# A nanobody against a tetratricopeptide repeat protein

The starting design is a 113-residue nanobody that sits against helices and adjoining loops of its target, a tetratricopeptide repeat family protein from an uncultured Gammaproteobacteria bacterium. All structures and binding effects here are computed, and none is an experimental finding.

Target sequence: MLKADKNNCRIAASLIGNFYLHGKYGVKKDVNETIYWHRKAFFENEDIDAGLDLAIFYKNLAIKNKDNALHKKSIEVYQKMPPSTIISLLLH

Starting design: QVQLQESGGGLVQPGGSLRLSCAASGTSGDKDPMGWYRQAPGKERELVASIMQKRWVDYAESVEGRFTISRDNVKNTLYLQMNSLKPEDTAMYYCRDTEAYSWGQGTQVTVSS

Structure prediction before any mutation:
């Protein structure tokens, strides 16, 4: 079982989230852990790339399941990003 | 903090059905994602089913088509409907609120002739 966050001061929470997303390094895929660690990476550690991944993850789930509440979760993540990030996304 | 209480476990014959319930209480509002986990003797705890909001669900391959996760936001309760139960489904089943990082105490399901 991975314990990197307890003993390693610089291991990114997004890395742990990706382990659960893909089932790597001895962990089984677990969507609940994936979301937990990506949220921690974005909201606590200011990892903008983890935030983008999380928002896209929610958006894709919202589309696949026709679920407006998941769409709102995606929007909430974008709303907490730096304005420069949002402007870049809108221009593309 | 969120407190979780599982119920509905028991002894059932192969092919039978059970419905597990998880009552959630505490200060947390929306609880996303939530899930059911199980731990059989000698095995690690594993994710069985996950739900986010009302409609997004995901299942372990071993239970897909037989188990259905759902939630009732009025009763603040998570459910697991288990059909076509097999001896390998025998385990302690746990409810989890991942956002609050909380676990219930578990309810035993035993599938035996």
């Amino acid at each position: 079982m991975l314990k990197a966050d307890k003993n390693n001061c610089r291991i990114a929470a997004s890395l742990i989230g990706n382990f659960y997303l893909h089932g790597k390094y001895g962990v089984k895929k677990d969507v609940n852990e994936t979301i937990y660690w990506h949220r921690k990476a974005f909201f606590e550690n200011e990892d903008i790339d983890a935030g983008l991944d999380l928002a896209i993850f929610y958006k894709n789930l919202a589309i696949k399941n026709k679920d407006n509440a998941l769409h709102k979760k995606s929007i909430e993540v974008y709303q907490k990003m730096p304005p420069s990030t949002i402007i870049s996304l809108l221009l593309h | 903090q969120v407190q979780l209480q599982e119920s509905g476990g028991g002894l059932v014959q192969p092919g039978g059905s059970l419905r597990l319930s998880c009552a959630a209480s505490g200060t947390s509002g929306d609880k996303d994602p939530m899930g059911w986990y199980r731990q059989a003797p000698g095995k690690e705890r594993e994710l069985v089913a996950s739900i986010m909001q009302k409609r997004w669900v995901d299942y372990a391959e071993s239970v897909e088509g037989r188990f259905t996760i759902s939630r009732d936001n009025v009763k603040n309760t998570l459910y697991l409907q288990m059909n076509s139960l097999k001896p390998e489904d025998t385990a302690m089943y746990y409810c989890r609120d991942t956002e609050a990082y909380s676990w219930g105490q578990g309810t035993q399901v035993t599938v035996s002739s």

Numbering runs sequentially along each chain, without an antibody scheme. Of the binder's loops, CDR1 reaches target Asn32, Ile35 and Lys73, CDR2 covers a largely hydrophobic patch around target Leu70, and CDR3 meets target Glu33 and Tyr36. Each mutant is made from and compared with the reference, the best design so far.

## Around target Tyr36 and Lys73

Do M34L, K54R and Y101M damage binding? Binder Met34 grazes target Asn32, binder Lys54 has no steady partner, and binder Tyr101 rests on target Tyr36.

Prediction: They do; binding suffers, and the model cannot place the mutant reliably. Lost aromatic packing may contribute.

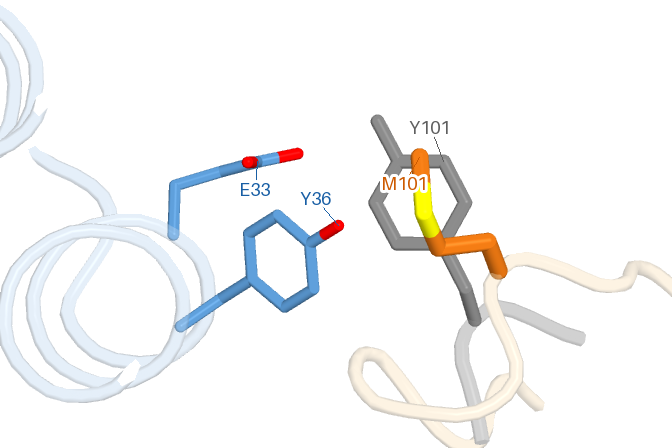
Y101M overlaid on the reference pose near target Glu33 and Tyr36, with the old side chain gray, the new orange and target residues blue. Dashes in these pictures mark polar contacts in a single prediction; only those that persist from model to model count as bonds in the text.

Does the D32Q, Q53L, R96M mutant outperform the reference? Binder Asp32 and Arg96 form salt bridges with target Lys73 and Glu33 respectively, while binder Gln53 lies against target Ala69, Leu70 and Lys73.

Prediction: No, it underperforms. Its pose is uncertain, perhaps because neutral side chains cannot keep those charge pairs.

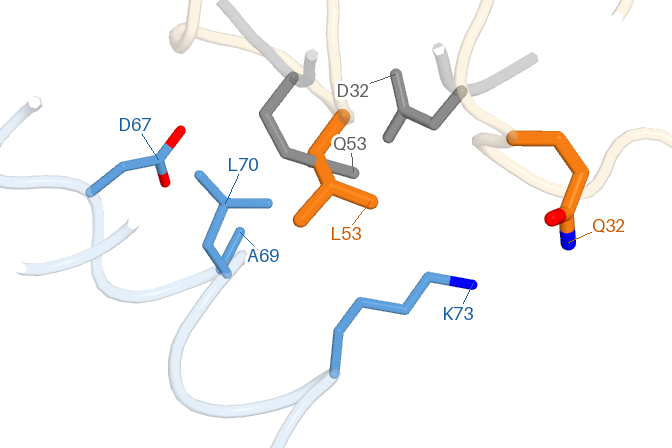
Q53L and D32Q beside target Asp67, Ala69, Leu70 and Lys73.

What consequence do D32N and Q53S have for binding? Both original binder residues touch target Lys73.

Prediction: Binding becomes weaker, with no settled pose. Removing a charge and shortening its neighbor may loosen this edge when nothing compensates.

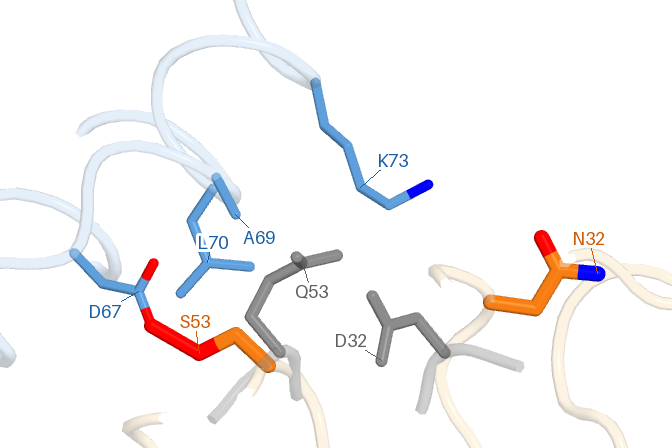
Q53S and D32N near target Ala69, Leu70 and Lys73.

Do P33A, G35T, R96F and Y101E harm binding? Binder Pro33 contacts target Asn32 and Ile35, binder Gly35 skims target Asn32, and binder Arg96 and Tyr101 engage target Glu33 and Tyr36.

Prediction: They do; binding suffers. No reliable pose emerges, and a more negative CDR3 plausibly suits target Glu33 poorly.

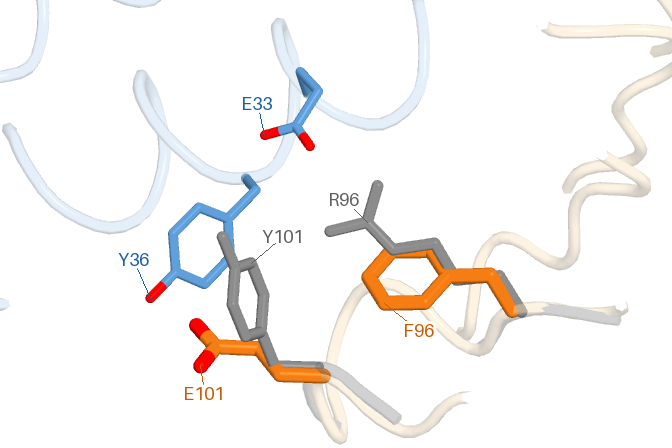
Y101E and R96F overlaid on the reference pose near target Glu33 and Tyr36.

Does the P33I, T98P, Y101R mutant outperform the reference? Binder Pro33 touches target Asn32 and Ile35, binder Thr98 target Asn32 and Tyr36, and binder Tyr101 that same tyrosine.

Prediction: No, they perform alike, and the reference stays. Binder Ile33 additionally reaches target Val31, binder Pro98 keeps the threonine's contacts, and binder Arg101 pairs with target Glu33 while still lying on target Tyr36. Losses elsewhere, including binder Tyr37's hydrogen bond to target Asn32, may offset the gains.

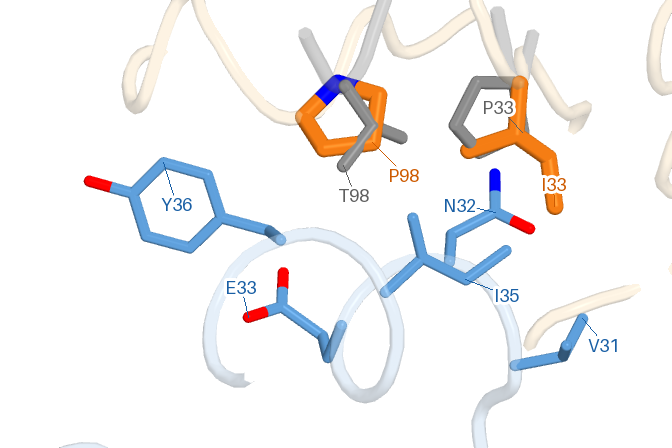
P33I and T98P against target Val31, Asn32, Ile35 and Tyr36.

## The CDR2 and CDR3 flanks

What do R55G, W56N and Y101G do to binding? Binder Arg55 hydrogen-bonds to the backbone of target Lys66, binder Trp56 covers target Val31, Leu61, Asn65 and Leu70, and binder Tyr101 meets target Tyr36.

Prediction: Binding weakens and placement becomes uncertain, possibly because both flanks lose packing at once.

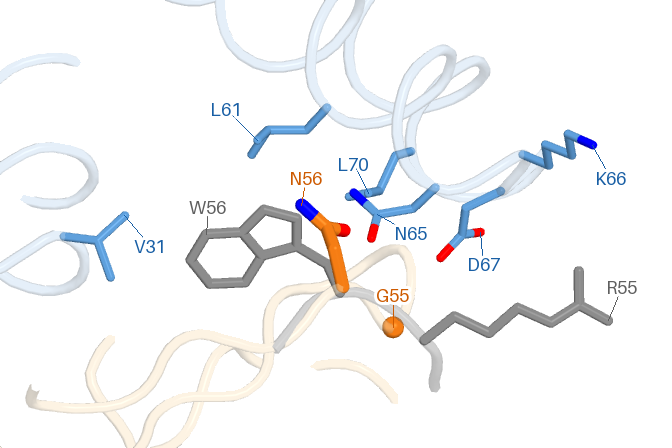
W56N and R55G overlaid on the reference pose near target Leu61, Asn65, Lys66 and Leu70.

Do Q53D and T98S damage binding? Binder Gln53 contacts target Ala69, Leu70 and Lys73, and binder Thr98 contacts target Asn32 and Tyr36.

Prediction: They do; binding suffers. Without a dependable pose the cause is unclear, though the new aspartate might repel nearby target Asp67.

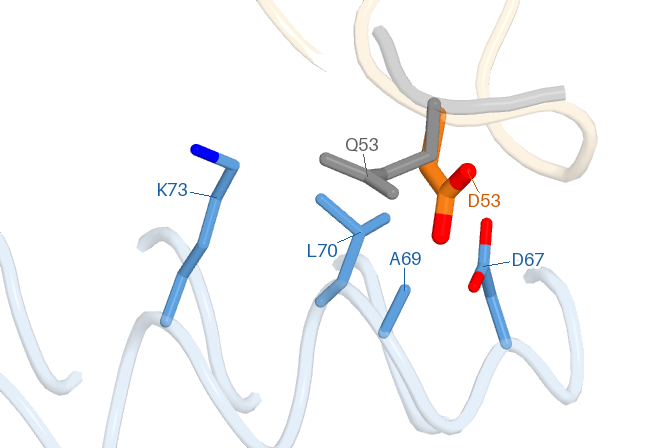
Q53D overlaid on the reference pose near target Asp67, Leu70 and Lys73.

Does the Q53S, T98R, Y101G mutant bind better than the reference? Binder Gln53 leans on the helix bearing target Leu70, while binder Thr98 and Tyr101 share target Tyr36.

Prediction: No, it underperforms and finds no clear position. One possible cause is that glycine has no side chain to offer target Tyr36.

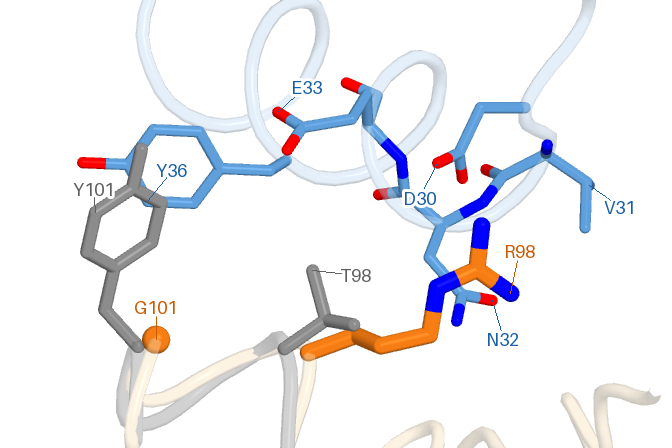
T98R and Y101G overlaid on the reference pose near target Asn32, Glu33 and Tyr36.

How do G35Y, S50V, T98G and Y101Q affect binding? Target Asn32 is brushed by binder Gly35 and hydrogen-bonded by binder Ser50, while binder Thr98 and Tyr101 contact target Tyr36.

Prediction: Binding becomes weaker, and the pose is unresolved. Valine lacks serine's hydroxyl, and tyrosine in place of glycine may crowd the interface.

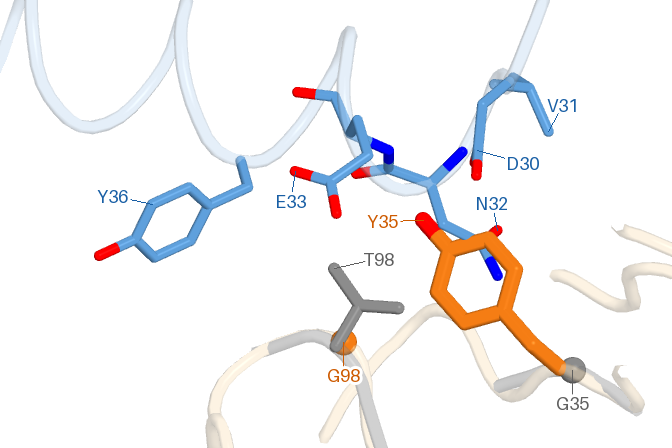
T98G and G35Y overlaid on the reference pose near target Asn32 and Tyr36.

Do D32Q, M34Q and Y101V impair binding? Binder Asp32 pairs with target Lys73, binder Met34 hardly reaches target Asn32, and binder Tyr101 lies on target Tyr36.

Prediction: They do, leaving no trustworthy pose. Besides the lost charge and ring, a polar residue at the usually buried binder position 34 could unsettle CDR1.

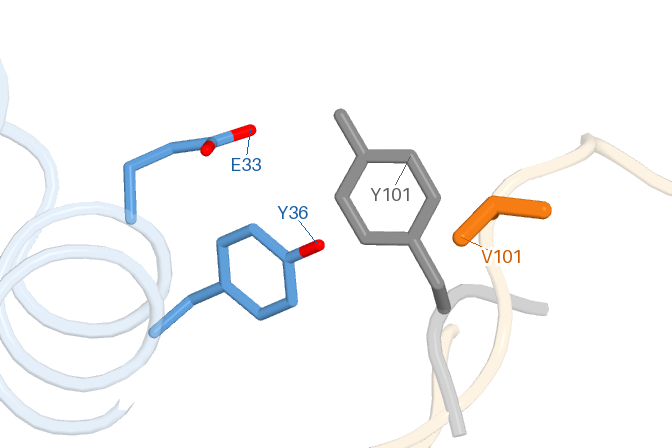
Y101V overlaid on the reference pose near target Glu33 and Tyr36.

Does the W56N, Y101E mutant outperform the reference? The binder's original rings cover the target's Leu61 and Leu70 patch and its Tyr36, respectively.

Prediction: No, it underperforms, with uncertain placement. Smaller, polar side chains probably cover these surfaces poorly.

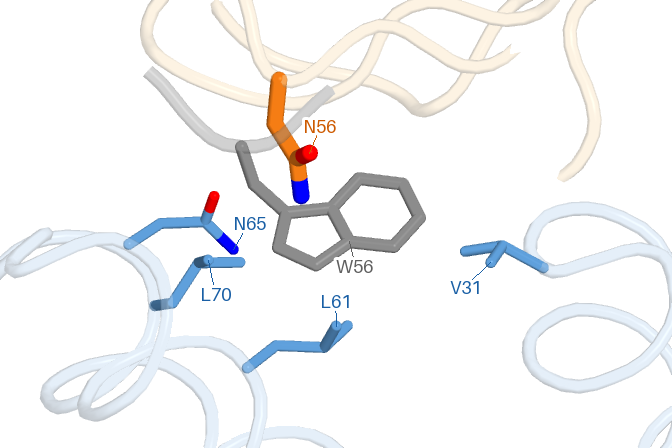
W56N facing target Val31, Leu61, Asn65 and Leu70.

## The helix bearing target Glu33 and Ile35

What consequence do P33L, M52I and T98R have for binding? Binder Pro33 touches target Asn32 and Ile35, binder Met52 target Ile35, Tyr58 and Leu70, and binder Thr98 target Asn32 and Tyr36.

Prediction: Binding becomes much stronger, making this mutant the reference. In a shifted pose, binder Leu33 extends to target Tyr36, binder Ile52 keeps only target Ile35, and binder Arg98 forms a salt bridge with target Glu33. The binder's backbone gains hydrogen bonds to target Asn32 and Asn65, while its Asp32 leaves target Lys73. The new charge pair and seating may work together, since T98R also appears in an earlier losing mutant.

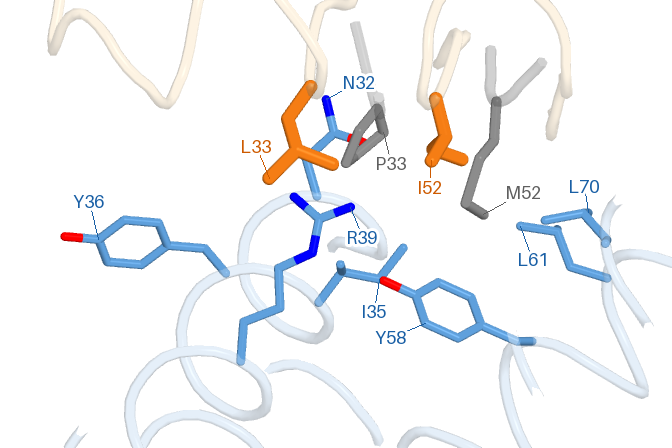
M52I and P33L near target Asn32, Ile35, Tyr36 and Leu70.

Do D32V, Q53H, R96D and R98T damage binding? Binder Asp32 now grazes target Arg39, binder Gln53 touches target Lys73, and both binder arginines pair with target Glu33.

Prediction: They do; binding suffers greatly, with no reliable pose. Removing both positive charges and adding an acid likely disfavors target Glu33.

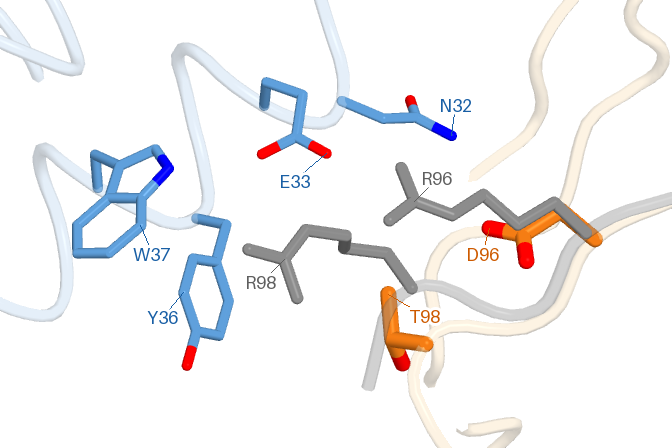
R98T and R96D overlaid on the reference pose near target Glu33 and Tyr36.

## Around target Asp67, Arg39 and Asp30

Does the G29V, K31E, W56V mutant outperform the reference? Binder Gly29 and Lys31 lack steady partners, while binder Trp56 lies against target Asn65, Asp67, Ala69 and Leu70, hydrogen-bonding to the aspartate.

Prediction: No, it falls far short and cannot be placed with confidence. The contacts alone do not show which change is responsible.

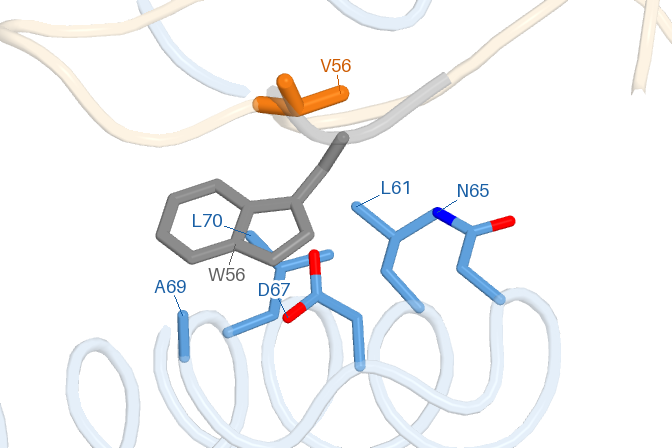
W56V near target Asn65, Asp67, Ala69 and Leu70.

What do K54P, E99D and Y101G do to binding? Binder Lys54 has no lasting contact, binder Glu99 pairs with target Arg39, and binder Tyr101 both touches and hydrogen-bonds to target Tyr36.

Prediction: Binding becomes much weaker, with no settled pose. The shorter acid may miss its partner, glycine removes the ring, and proline could distort CDR2.

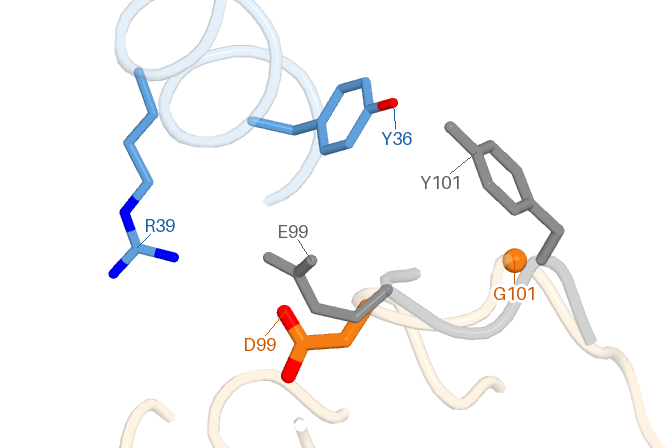
E99D and Y101G overlaid on the reference pose near target Tyr36 and Arg39.

Do K31E, D32N and Q53S harm binding? Binder Lys31 has no stable partner, binder Asp32 skims target Arg39, and binder Gln53 rests on target Lys73.

Prediction: They do; binding suffers severely and the pose is uncertain. Such sparse contacts do not explain so large a loss.

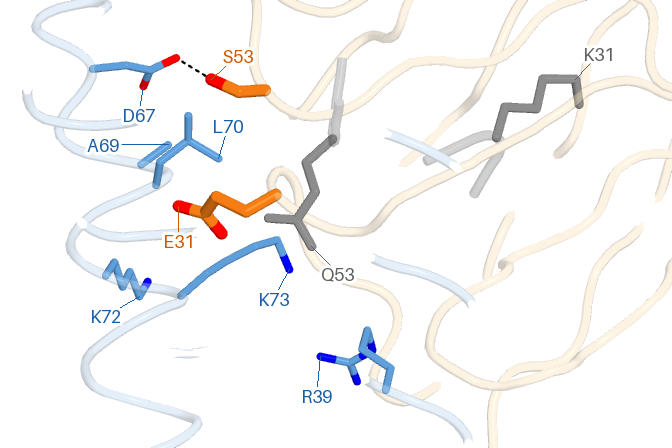
Q53S and K31E near target Arg39, Asp67 and Lys73.

Does the K31E, W56V mutant outperform the reference? Binder Lys31 makes no steady contact, and binder Trp56 spans target Asn65, Asp67, Ala69 and Leu70.

Prediction: Yes, it outperforms and becomes the reference. Binder Val56 retains target Asn65, Asp67 and Leu70, binder Glu31 has no steady partner, and binder Asp58 gains contact with target Val31. A compact hydrophobic side chain apparently suffices at binder position 56. The earlier mutant with these changes differs only by G29V, suggesting that CDR1 needs glycine's flexibility or small size there.

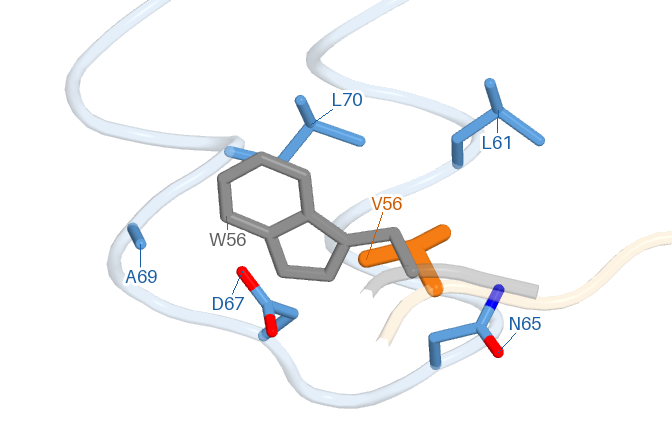
W56V beside target Leu61, Asn65, Asp67 and Leu70.

What consequence do L33D, Q53S, V57T and D58S have for binding? Binder Leu33 covers target Asn32, Ile35 and Tyr36, and binder Gln53 touches target Lys73. Binder Val57's backbone hydrogen-bonds to target Asn65, while binder Asp58 contacts target Val31 and pairs with target Lys64.

Prediction: Binding becomes much stronger, and these changes are kept. The pose shifts, with binder Ser53 and Ser58 hydrogen-bonding to target Asp67 and Asp30 respectively, while binder Asp33 and Thr57 only graze the surface. Small hydroxyl side chains may suit those target acids in the new seating. No single change earns the credit, and Q53S also occurs in losing mutants.

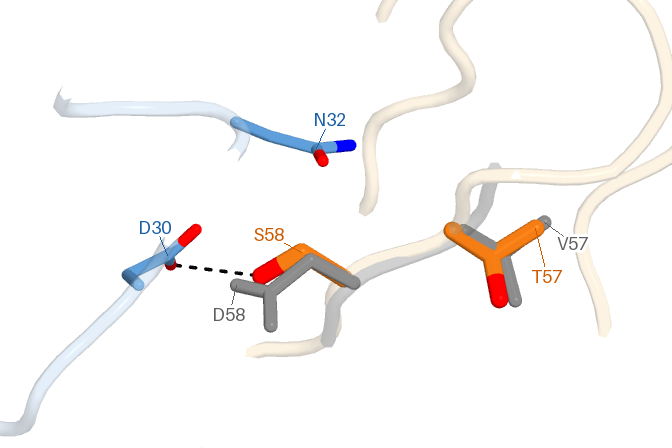
D58S and V57T near target Asp30 and Asn32, with the old binder overlaid on the new pose.

## The whole interface

This mutant is the best overall, with a confidently modelled interface and far better predicted binding than the start. It carries K31E, P33D, M52I, Q53S, W56V, V57T, D58S and T98R.

Final design: QVQLQESGGGLVQPGGSLRLSCAASGTSGDEDDMGWYRQAPGKERELVASIISKRVTSYAESVEGRFTISRDNVKNTLYLQMNSLKPEDTAMYYCRDREAYSWGQGTQVTVSS

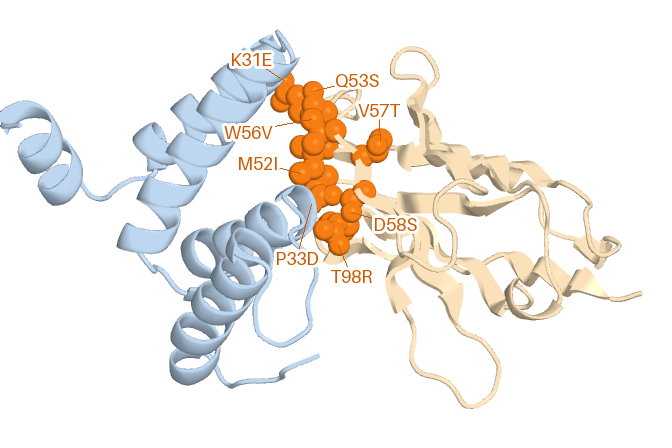
The final complex, with the target pale blue, the binder pale orange and side chains that differ from the start as orange spheres.

What does this target want from a binder? The predictions favor a CDR3 that matches the target's charges and surrounds its Tyr36. Binder Arg98 pairs with target Glu33, binder Glu99 with target Arg39 and Lys73, and binder Arg96 hydrogen-bonds to target Tyr36. Binder Tyr101 lies on that ring and hydrogen-bonds to target Glu44.

In CDR2 they favor compact side chains: hydrophobic Ile52 and Val56 against target Ile35 and Leu61, and binder serines 50, 53 and 58 hydrogen-bonding to target Asn32, Asp67 and Asp30. Binder Lys54 adds a positive partner for target Asp67.

The predictions disfavor valine at binder position 29, removal of the CDR3 arginines, and small or acidic replacements for binder Tyr101. Most of these lessons come from combined changes, so each is best judged alongside its neighbors and the pose they produce.